The site on this anti-sigma factor antagonist posed a problem of mixed chemistry. Its largely helical surface set leucines and methionines among serines and charged side chains, so a nanobody had to cover nonpolar patches without stranding polar groups. All structures and effects on binding described here came from computation, with no experiment behind them.

Target sequence: MTMEIQDADSVTVFTPIGRLDSNSSAGAEKQVAERIGAGAKRIVFDFSRLDYVSSAGLRVILMAAKQLRPLGGKLAICCMNAQIRDVFEMSGLLSLLVICDSRDAATSSVAG

Starting nanobody: EVQLVESGGGLVQAGGSLRLSCVASGIDISDKVMAWYRQPPGNERDWVATIITYIGFEADSVKGRFTVSRDNAKNTLYLQMNSLEPEDTATYYCWDSQHRIWGQGTLVTVSS

Computed backbone of the complex, before any changes:
Amino acid sequence: MTMEIQDADSVTVFTPIGRLDSNSSAGAEKQVAERIGAGAKRIVFDFSRLDYVSSAGLRVILMAAKQLRPLGGKLAICCMNAQIRDVFEMSGLLSLLVICDSRDAATSSVAG
Amino acid sequence: EVQLVESGGGLVQAGGSLRLSCVASGIDISDKVMAWYRQPPGNERDWVATIITYIGFEADSVKGRFTVSRDNAKNTLYLQMNSLEPEDTATYYCWDSQHRIWGQGTLVTVSS
Repeated sequence: MTMEIQDADSVTVFTPIGRLDSNSSAGAEKQVAERIGAGAKRIVFDFSRLDYVSSAGLRVILMAAKQLRPLGGKLAICCMNAQIRDVFEMSGLLSLLVICDSRDAATSSVAG
Repeated sequence: EVQLVESGGGLVQAGGSLRLSCVASGIDISDKVMAWYRQPPGNERDWVATIITYIGFEADSVKGRFTVSRDNAKNTLYLQMNSLEPEDTATYYCWDSQHRIWGQGTLVTVSS
């Protein structure tokens, strides 16, 4: 699994590619934690290239949100396919996380 | 064939405790998002709790009283319910994110 990382205007965008599962999540979690630890406080997860997320993959998102809370940081997720959105809905996560239809909307939500 | 079987329900007095079990067969729940829902008499199903890896989240209405957990070796999801109130009376269901299926439910009745 590959995850692209882009920084623009104090927003850090993580774009996981393919599958975020038990095989890939540890590496993704480390990359995210390092960026937040280095000062990134405005985080977007762009799911436009993500086909699948497992329980381990969702932990990456939740640990990022946990790390950001004491820092006053913000996190949004965008561009979910229908299958991933259903998992978030049925797991109760839609009401706990900021979910946007586009990268621009997600970037605006964490910037402002 | 994938099946989820809930058990552990029954009649309990207010203030009491119950532990619900959801035994899965035909799937391995270890890397799945699993959830508990409940359906009070005459009402729709409400989200109760979700477990992602070993991280549990409970709805605000039950937070501090209910705890979701799992035992991957037994392929079983649990819901520990403490300080039960009459408002907790419902049929409780478990849900599996991979196959998006429900169990048949286990009835919990809390008497005052």

Residues are numbered sequentially along each chain, not by an antibody convention. Every mutation was in the binder and was judged against the parent sequence, the best design up to that round.

## Round 1: Ile51Tyr+Phe57Tyr

With Ile51Tyr+Phe57Tyr engineered into CDR2, the target was predicted to find the binder an essentially unchanged partner. Tyr57, unlike the phenylalanine, lay steadily against target Leu62, Leu93 and Leu96 and hydrogen-bonded to the Ser91 backbone. Tyr51 made no lasting contact, and binder Ile52 lost target Leu62, perhaps offsetting the gain. The parent sequence stayed.

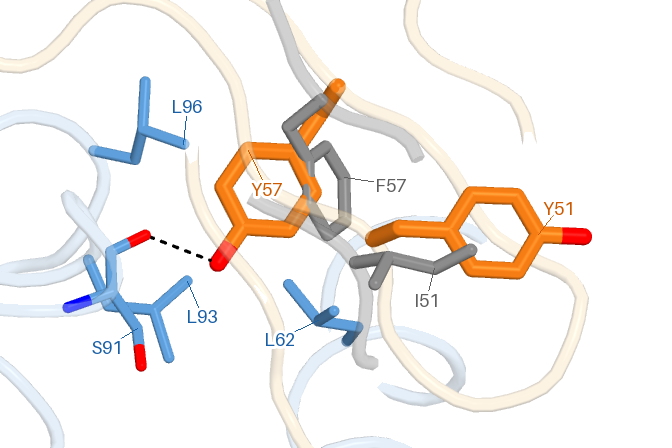
Ile51Tyr+Phe57Tyr with target Leu62, Ser91, Leu93 and Leu96; old side chains are gray, new ones orange and target residues blue. In every panel, a dashed line is a polar contact in that particular model; some don't hold up in repeat predictions, and the text doesn't count them.

## Round 2: Val33Leu+Ile52Leu

The Val33Leu+Ile52Leu variant was modelled as affinity-reducing and was dropped. Val33 in CDR1 had touched target Ser55, while Ile52 in CDR2 had covered Ser55, Leu58, Leu62 and Leu93. The variant could not be placed reliably, so contacts offered no explanation.

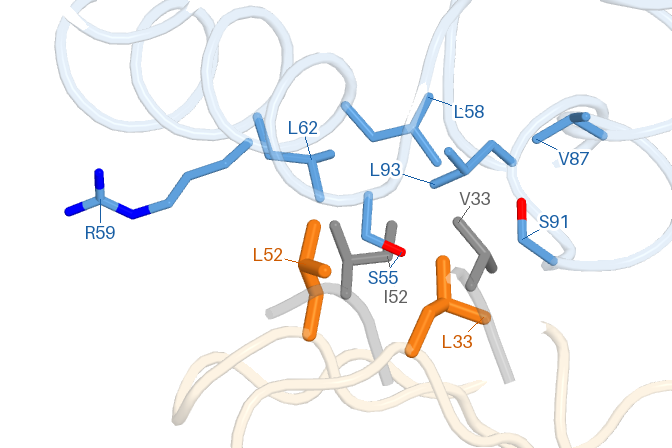
Val33Leu+Ile52Leu with target Ser55, Leu58, Leu62 and Leu93.

## Round 3: Thr53Asp+Ile55Phe

Thr53Asp+Ile55Phe was predicted to be favorable for binding. In CDR2, Asp53 kept the threonine's backbone hydrogen bond to target Ser55 and added a salt bridge to Arg59. Position 55 left that arginine, its new ring settling on target Leu62 and Met63. Charge now met charge and a ring met nonpolar surface, though their separate contributions were unknown. Both were carried forward.

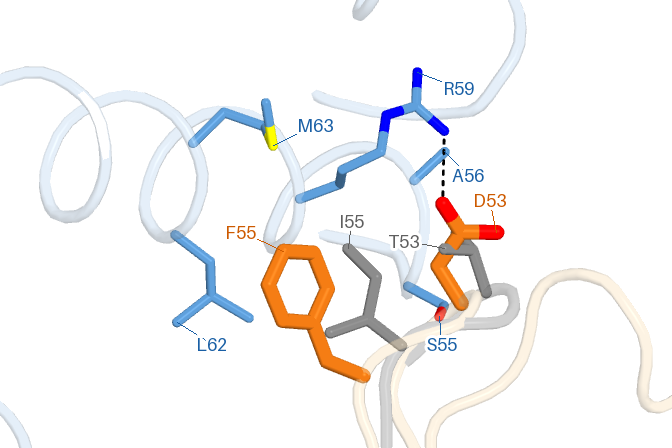
Thr53Asp+Ile55Phe with target Arg59, Leu62 and Met63.

## Round 4: Lys32Val

Lys32Val on the target was a probable improvement in computed binding, and was kept. Both side chains at this CDR1 position only grazed target Ser55, but binder Asp31 gained a hydrogen bond to target Ser22. The benefit may have been indirect, through loop shape or the removal of a positive charge.

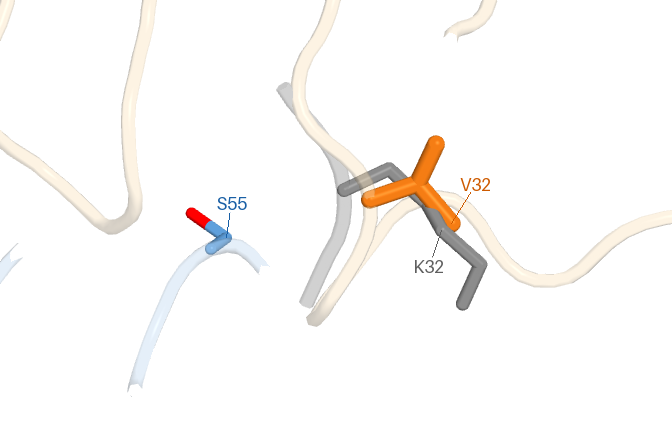
Lys32Val with target Ser55.

## Round 5: Asp31Gly+Ile52Leu

Given Asp31Gly+Ile52Leu, the binder was predicted to be a looser partner. Asp31 in CDR1 had hydrogen-bonded to target Ser22, Ser54, Ser55 and Ala56, whereas glycine merely brushed Ser55. The binder shifted, and Leu52 met target Arg59 and Leu62 in place of the isoleucine's broader patch. Either loss could have mattered, and the pair was discarded.

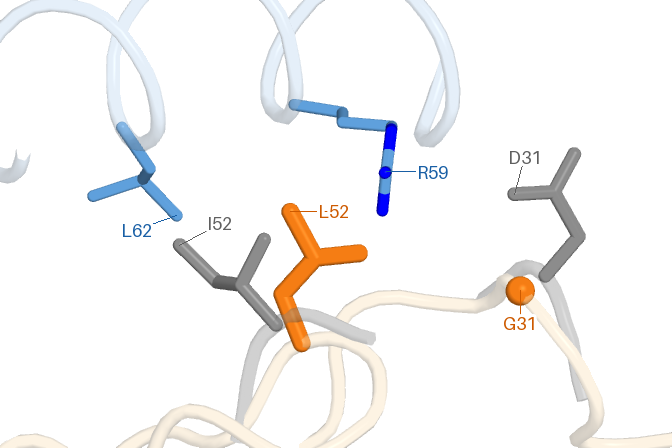
Asp31Gly+Ile52Leu with target Arg59 and Leu62, the old binder overlaid on the new pose.

## Round 6: Val33Leu

In the modelled complex, Val33Leu alone was an affinity-reducing change. Leu33 reached target Ser91 and formed a backbone hydrogen bond to Ser55, but binder Asp31 lost its bonds to target Ser54, Ser55 and Ala56. In this background the larger side chain apparently cost more than it contributed, so valine remained.

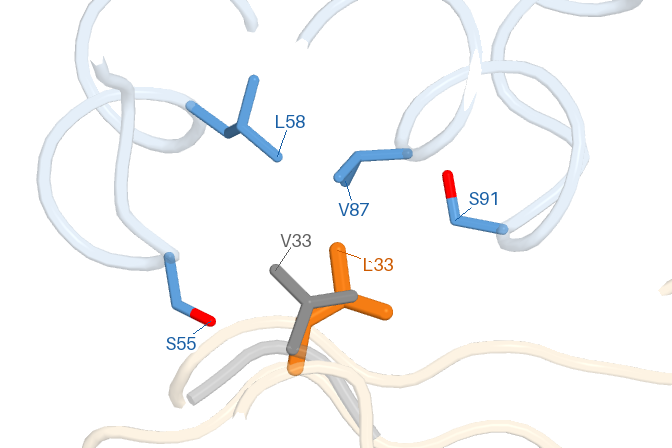
Val33Leu with target Ser55 and Ser91.

## Round 7: Tyr54Glu+Arg100Trp

Tyr54Glu+Arg100Trp was computed to favor binding and entered the parent sequence. Arg100 in CDR3 had bonded to the target's Gln83 backbone and formed a salt bridge with Asp86. Tryptophan instead spread across Asp86, Val87 and Met90, and burying that surface plausibly outweighed the ion pair. CDR2 position 54 had no stable contact before or after, although its added charge may have contributed.

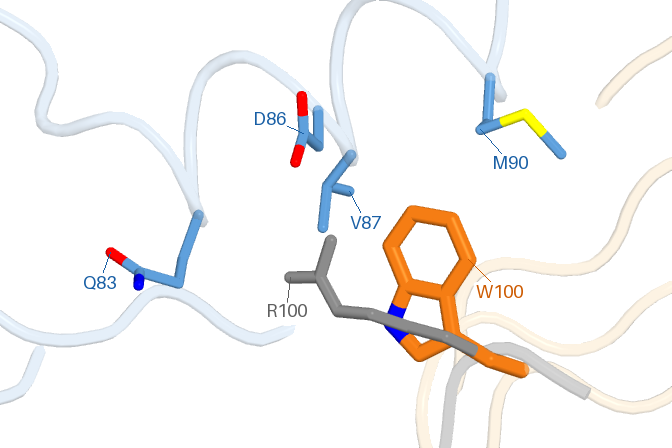
Arg100Trp with target Gln83, Asp86, Val87 and Met90.

## Round 8: Ile52Leu+Asp53Gly

For Ile52Leu+Asp53Gly, the prediction was a large impairment, and the pair was rejected. Gly53 lost both the salt bridge to target Arg59 and the backbone bond to Ser55. Leu52 exchanged target Leu93 for Arg59, and binder Phe55 slipped off target Met63. The missing aspartate seemed the likelier cause, but was not tested alone.

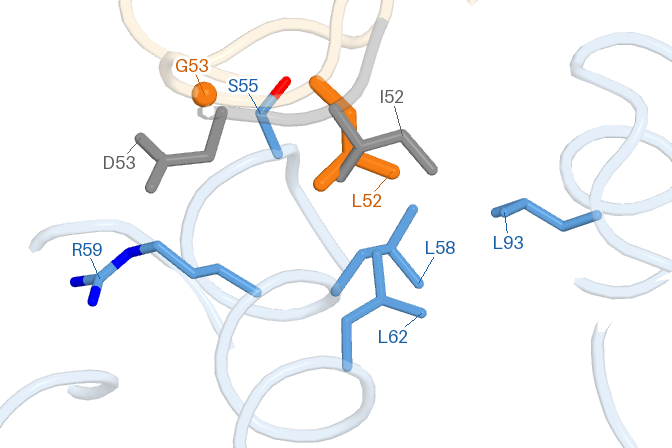
Ile52Leu+Asp53Gly with target Ser55, Arg59 and Leu93.

## Round 9: Asp31Tyr+Val32Leu

With Asp31Tyr+Val32Leu in CDR1, the target was expected to find the binder a far looser partner. Tyr31 replaced none of the aspartate's hydrogen bonds to target Ser54, Ser55 and Ala56, and Leu32 remained peripheral. Binder Ile52 and Asp53 also lost their hold on target Ser55, suggesting that the disturbance spread into CDR2. Neither mutation was kept.

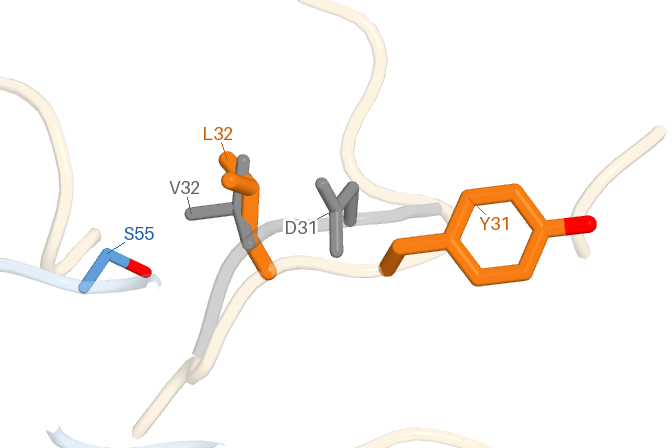
Asp31Tyr+Val32Leu with target Ser55, the old binder overlaid on the new pose.

## Round 10: Asp31Thr+Phe55Met

The Asp31Thr+Phe55Met variant sharply reduced predicted affinity and was set aside. Threonine, though polar, only skimmed the target around Ser54 and Ser55, without the aspartate's hydrogen bonds. Met55 retained target Leu62 but not Met63, and binder Trp100 lost target Val87. Polar and nonpolar losses probably combined.

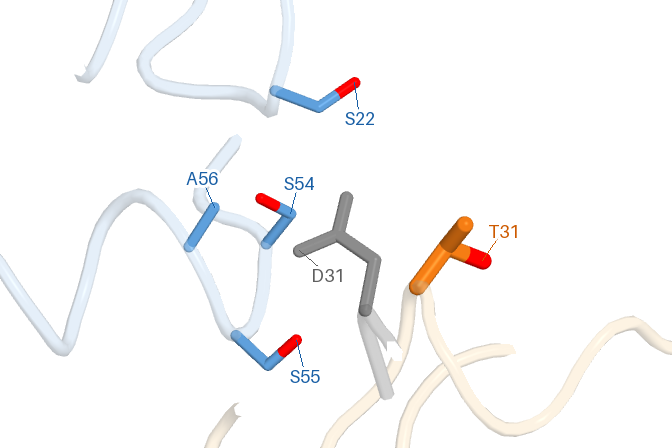
Asp31Thr with target Ser22, Ser54, Ser55 and Ala56.

## Round 11: Val33Leu+Ile52Leu

Val33Leu+Ile52Leu, applied to the current parent sequence, was predicted to be favorable and was adopted. Leu33 engaged target Ser55 and Ser91 as in round 6, while Leu52 lay along Ser55, Leu58 and Arg59. Binder Asp31 again lost hydrogen bonds, but now binder Glu54 formed a salt bridge with target Lys66, and binder Ser97 bonded to target Ser55. Glu54 had been absent in round 2, which may partly explain why the same pair fared differently.

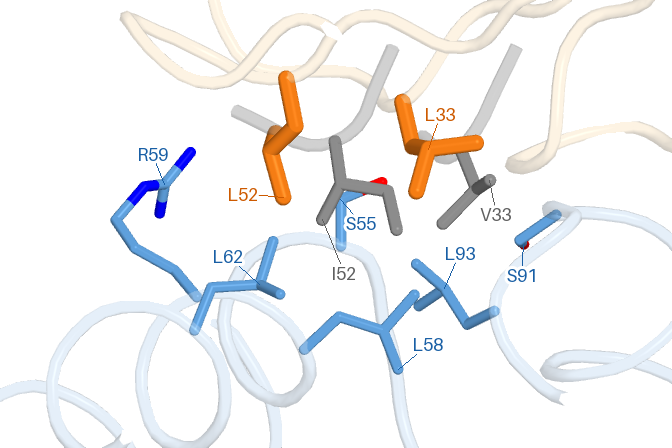
Val33Leu+Ile52Leu with target Ser55, Leu58, Arg59 and Ser91.

## Round 12: Leu52Ser+Trp100Lys

Leu52Ser+Trp100Lys was, by computation, a severe impairment. Ser52 gave up the leucine's contacts with target Leu58 and Arg59. Lys100 scarcely reached target Val87 and formed no salt bridge to Asp86. Two nonpolar contacts had been stripped at once, the likely cause, and the parent sequence stood.

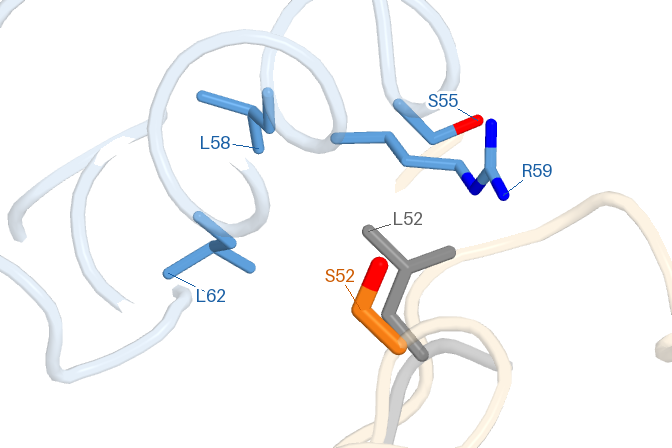
Leu52Ser with target Ser55, Leu58, Arg59 and Leu62.

## Round 13: Phe57Asn+His99Asp

Carrying Phe57Asn+His99Asp, the binder was modelled as a looser partner. By this stage Phe57 rested on target Leu62, Leu93 and Leu96, of which the small, polar asparagine kept only Leu96. Binder Phe55 moved toward those leucines and away from target Met63 and Lys66. CDR3 position 99 stayed off the interface, pointing to the lost ring as the likelier cause. Both mutations were dropped.

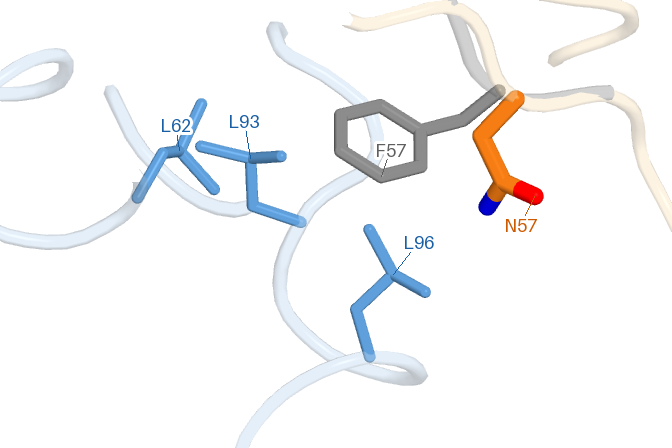
Phe57Asn with target Leu62, Leu93 and Leu96.

## Round 14: Val32Ile+Trp100Arg

The Val32Ile+Trp100Arg variant was affinity-reducing in the model and went no further. Ile32, like valine, hardly met the target. Arg100 recovered the salt bridge to target Asp86 but surrendered Val87 and Met90. As in round 7, broad coverage appeared to be worth more here than complementary charge.

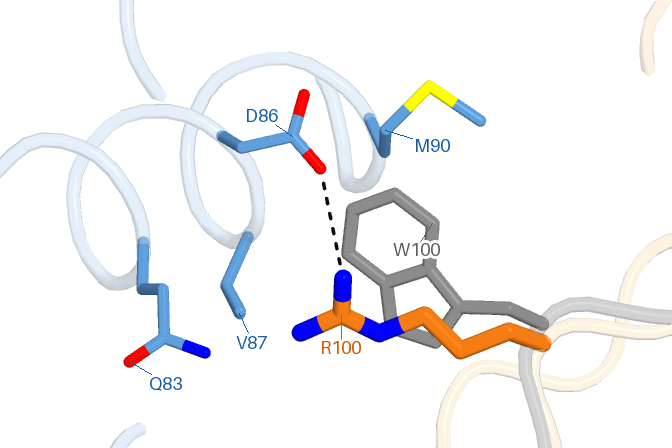
Trp100Arg with target Asp86, Val87 and Met90.

## Round 15: Leu33Met+Phe57Val

Leu33Met+Phe57Val was predicted to be strongly unfavorable and was not retained. Met33 kept the leucine's contacts and extended to target Leu58 and Leu93, but Val57 held only Leu96 of the ring's three leucines. Contacts gained elsewhere did not rescue the design. Together with round 13, this suggested that position 57 needed size as well as hydrophobicity.

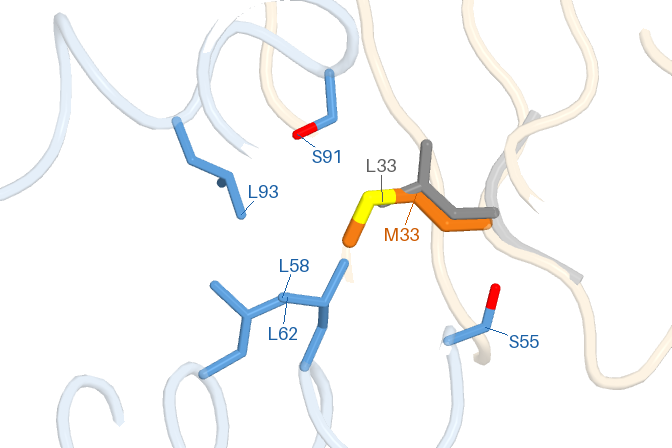
Leu33Met with target Ser55, Leu58, Ser91 and Leu93.

## Round 16: Leu52Tyr+Phe55Asp

Leu52Tyr+Phe55Asp amounted to a large computed impairment and was abandoned. No dependable binding geometry emerged, so any explanation was tentative. Tyrosine may have been too bulky beside target Leu58 and Arg59, and aspartate put a charge where Phe55 had covered target Leu62, Met63 and Lys66.

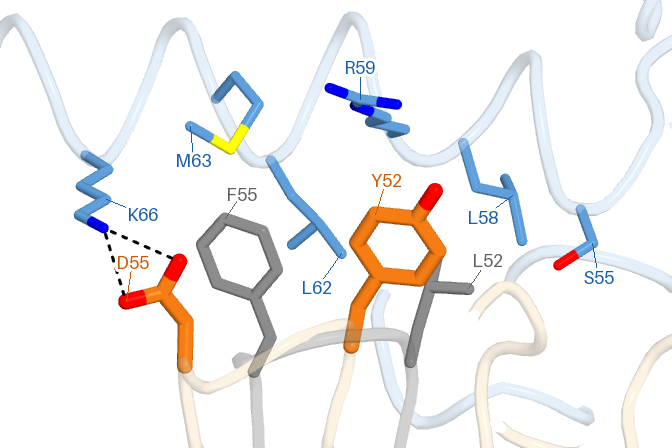
Leu52Tyr+Phe55Asp with target Leu58, Arg59, Leu62, Met63 and Lys66.

## Round 17: Gly56Leu+Gln98Asp

With Gly56Leu+Gln98Asp installed, the target was predicted to find the binder a tighter partner. In CDR3, Gln98 had made no lasting contact, whereas Asp98 hydrogen-bonded to both the backbone and side chain of target Ser55, which binder Leu52 released. A carboxylate suits such paired donors. CDR2 position 56 remained out of contact, though an indirect contribution was possible. Both were kept.

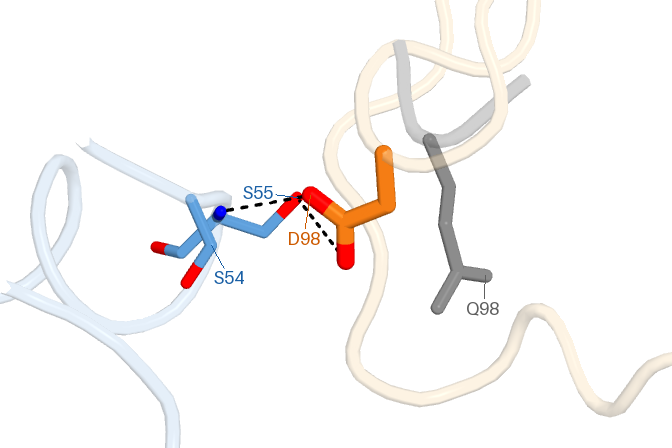
Gln98Asp with target Ser54 and Ser55.

## The design and its site

Round 17 gave the best design overall, with a confidently modelled interface and far better predicted binding than the start.

Final nanobody: EVQLVESGGGLVQAGGSLRLSCVASGIDISDVLMAWYRQPPGNERDWVATILDEFLFEADSVKGRFTVSRDNAKNTLYLQMNSLEPEDTATYYCWDSDHWIWGQGTLVTVSS

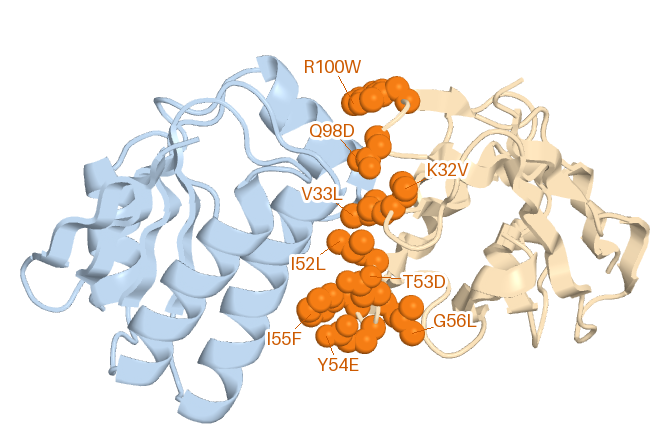
The final complex, target pale blue and binder pale orange, with side chains that differ from the start as orange spheres.

The predictions favored large aromatic side chains over the target's nonpolar patches: binder Phe55 on Leu62 and Met63, Phe57 on Leu62, Leu93 and Leu96, and Trp100 on Val87 and Met90. The binder's Tyr37, Trp95 and Trp102, never varied, also surrounded target Met90. Position 52 suited a medium aliphatic residue, although leucines at 33 and 52 helped only together and in the later background.

At the polar margins, the favored design paired binder Asp53 with target Arg59, Glu54 with Lys66, and Asp98 with Ser55. Every variant replacing binder Asp31 fared worse, though each carried a second mutation and only a backbone bond to target Arg59 remained there at the end. The predictions argued against removing the acid at 53, shrinking the rings at 55 and 57, placing serine or tyrosine at 52, and trading Trp100 for a positive charge.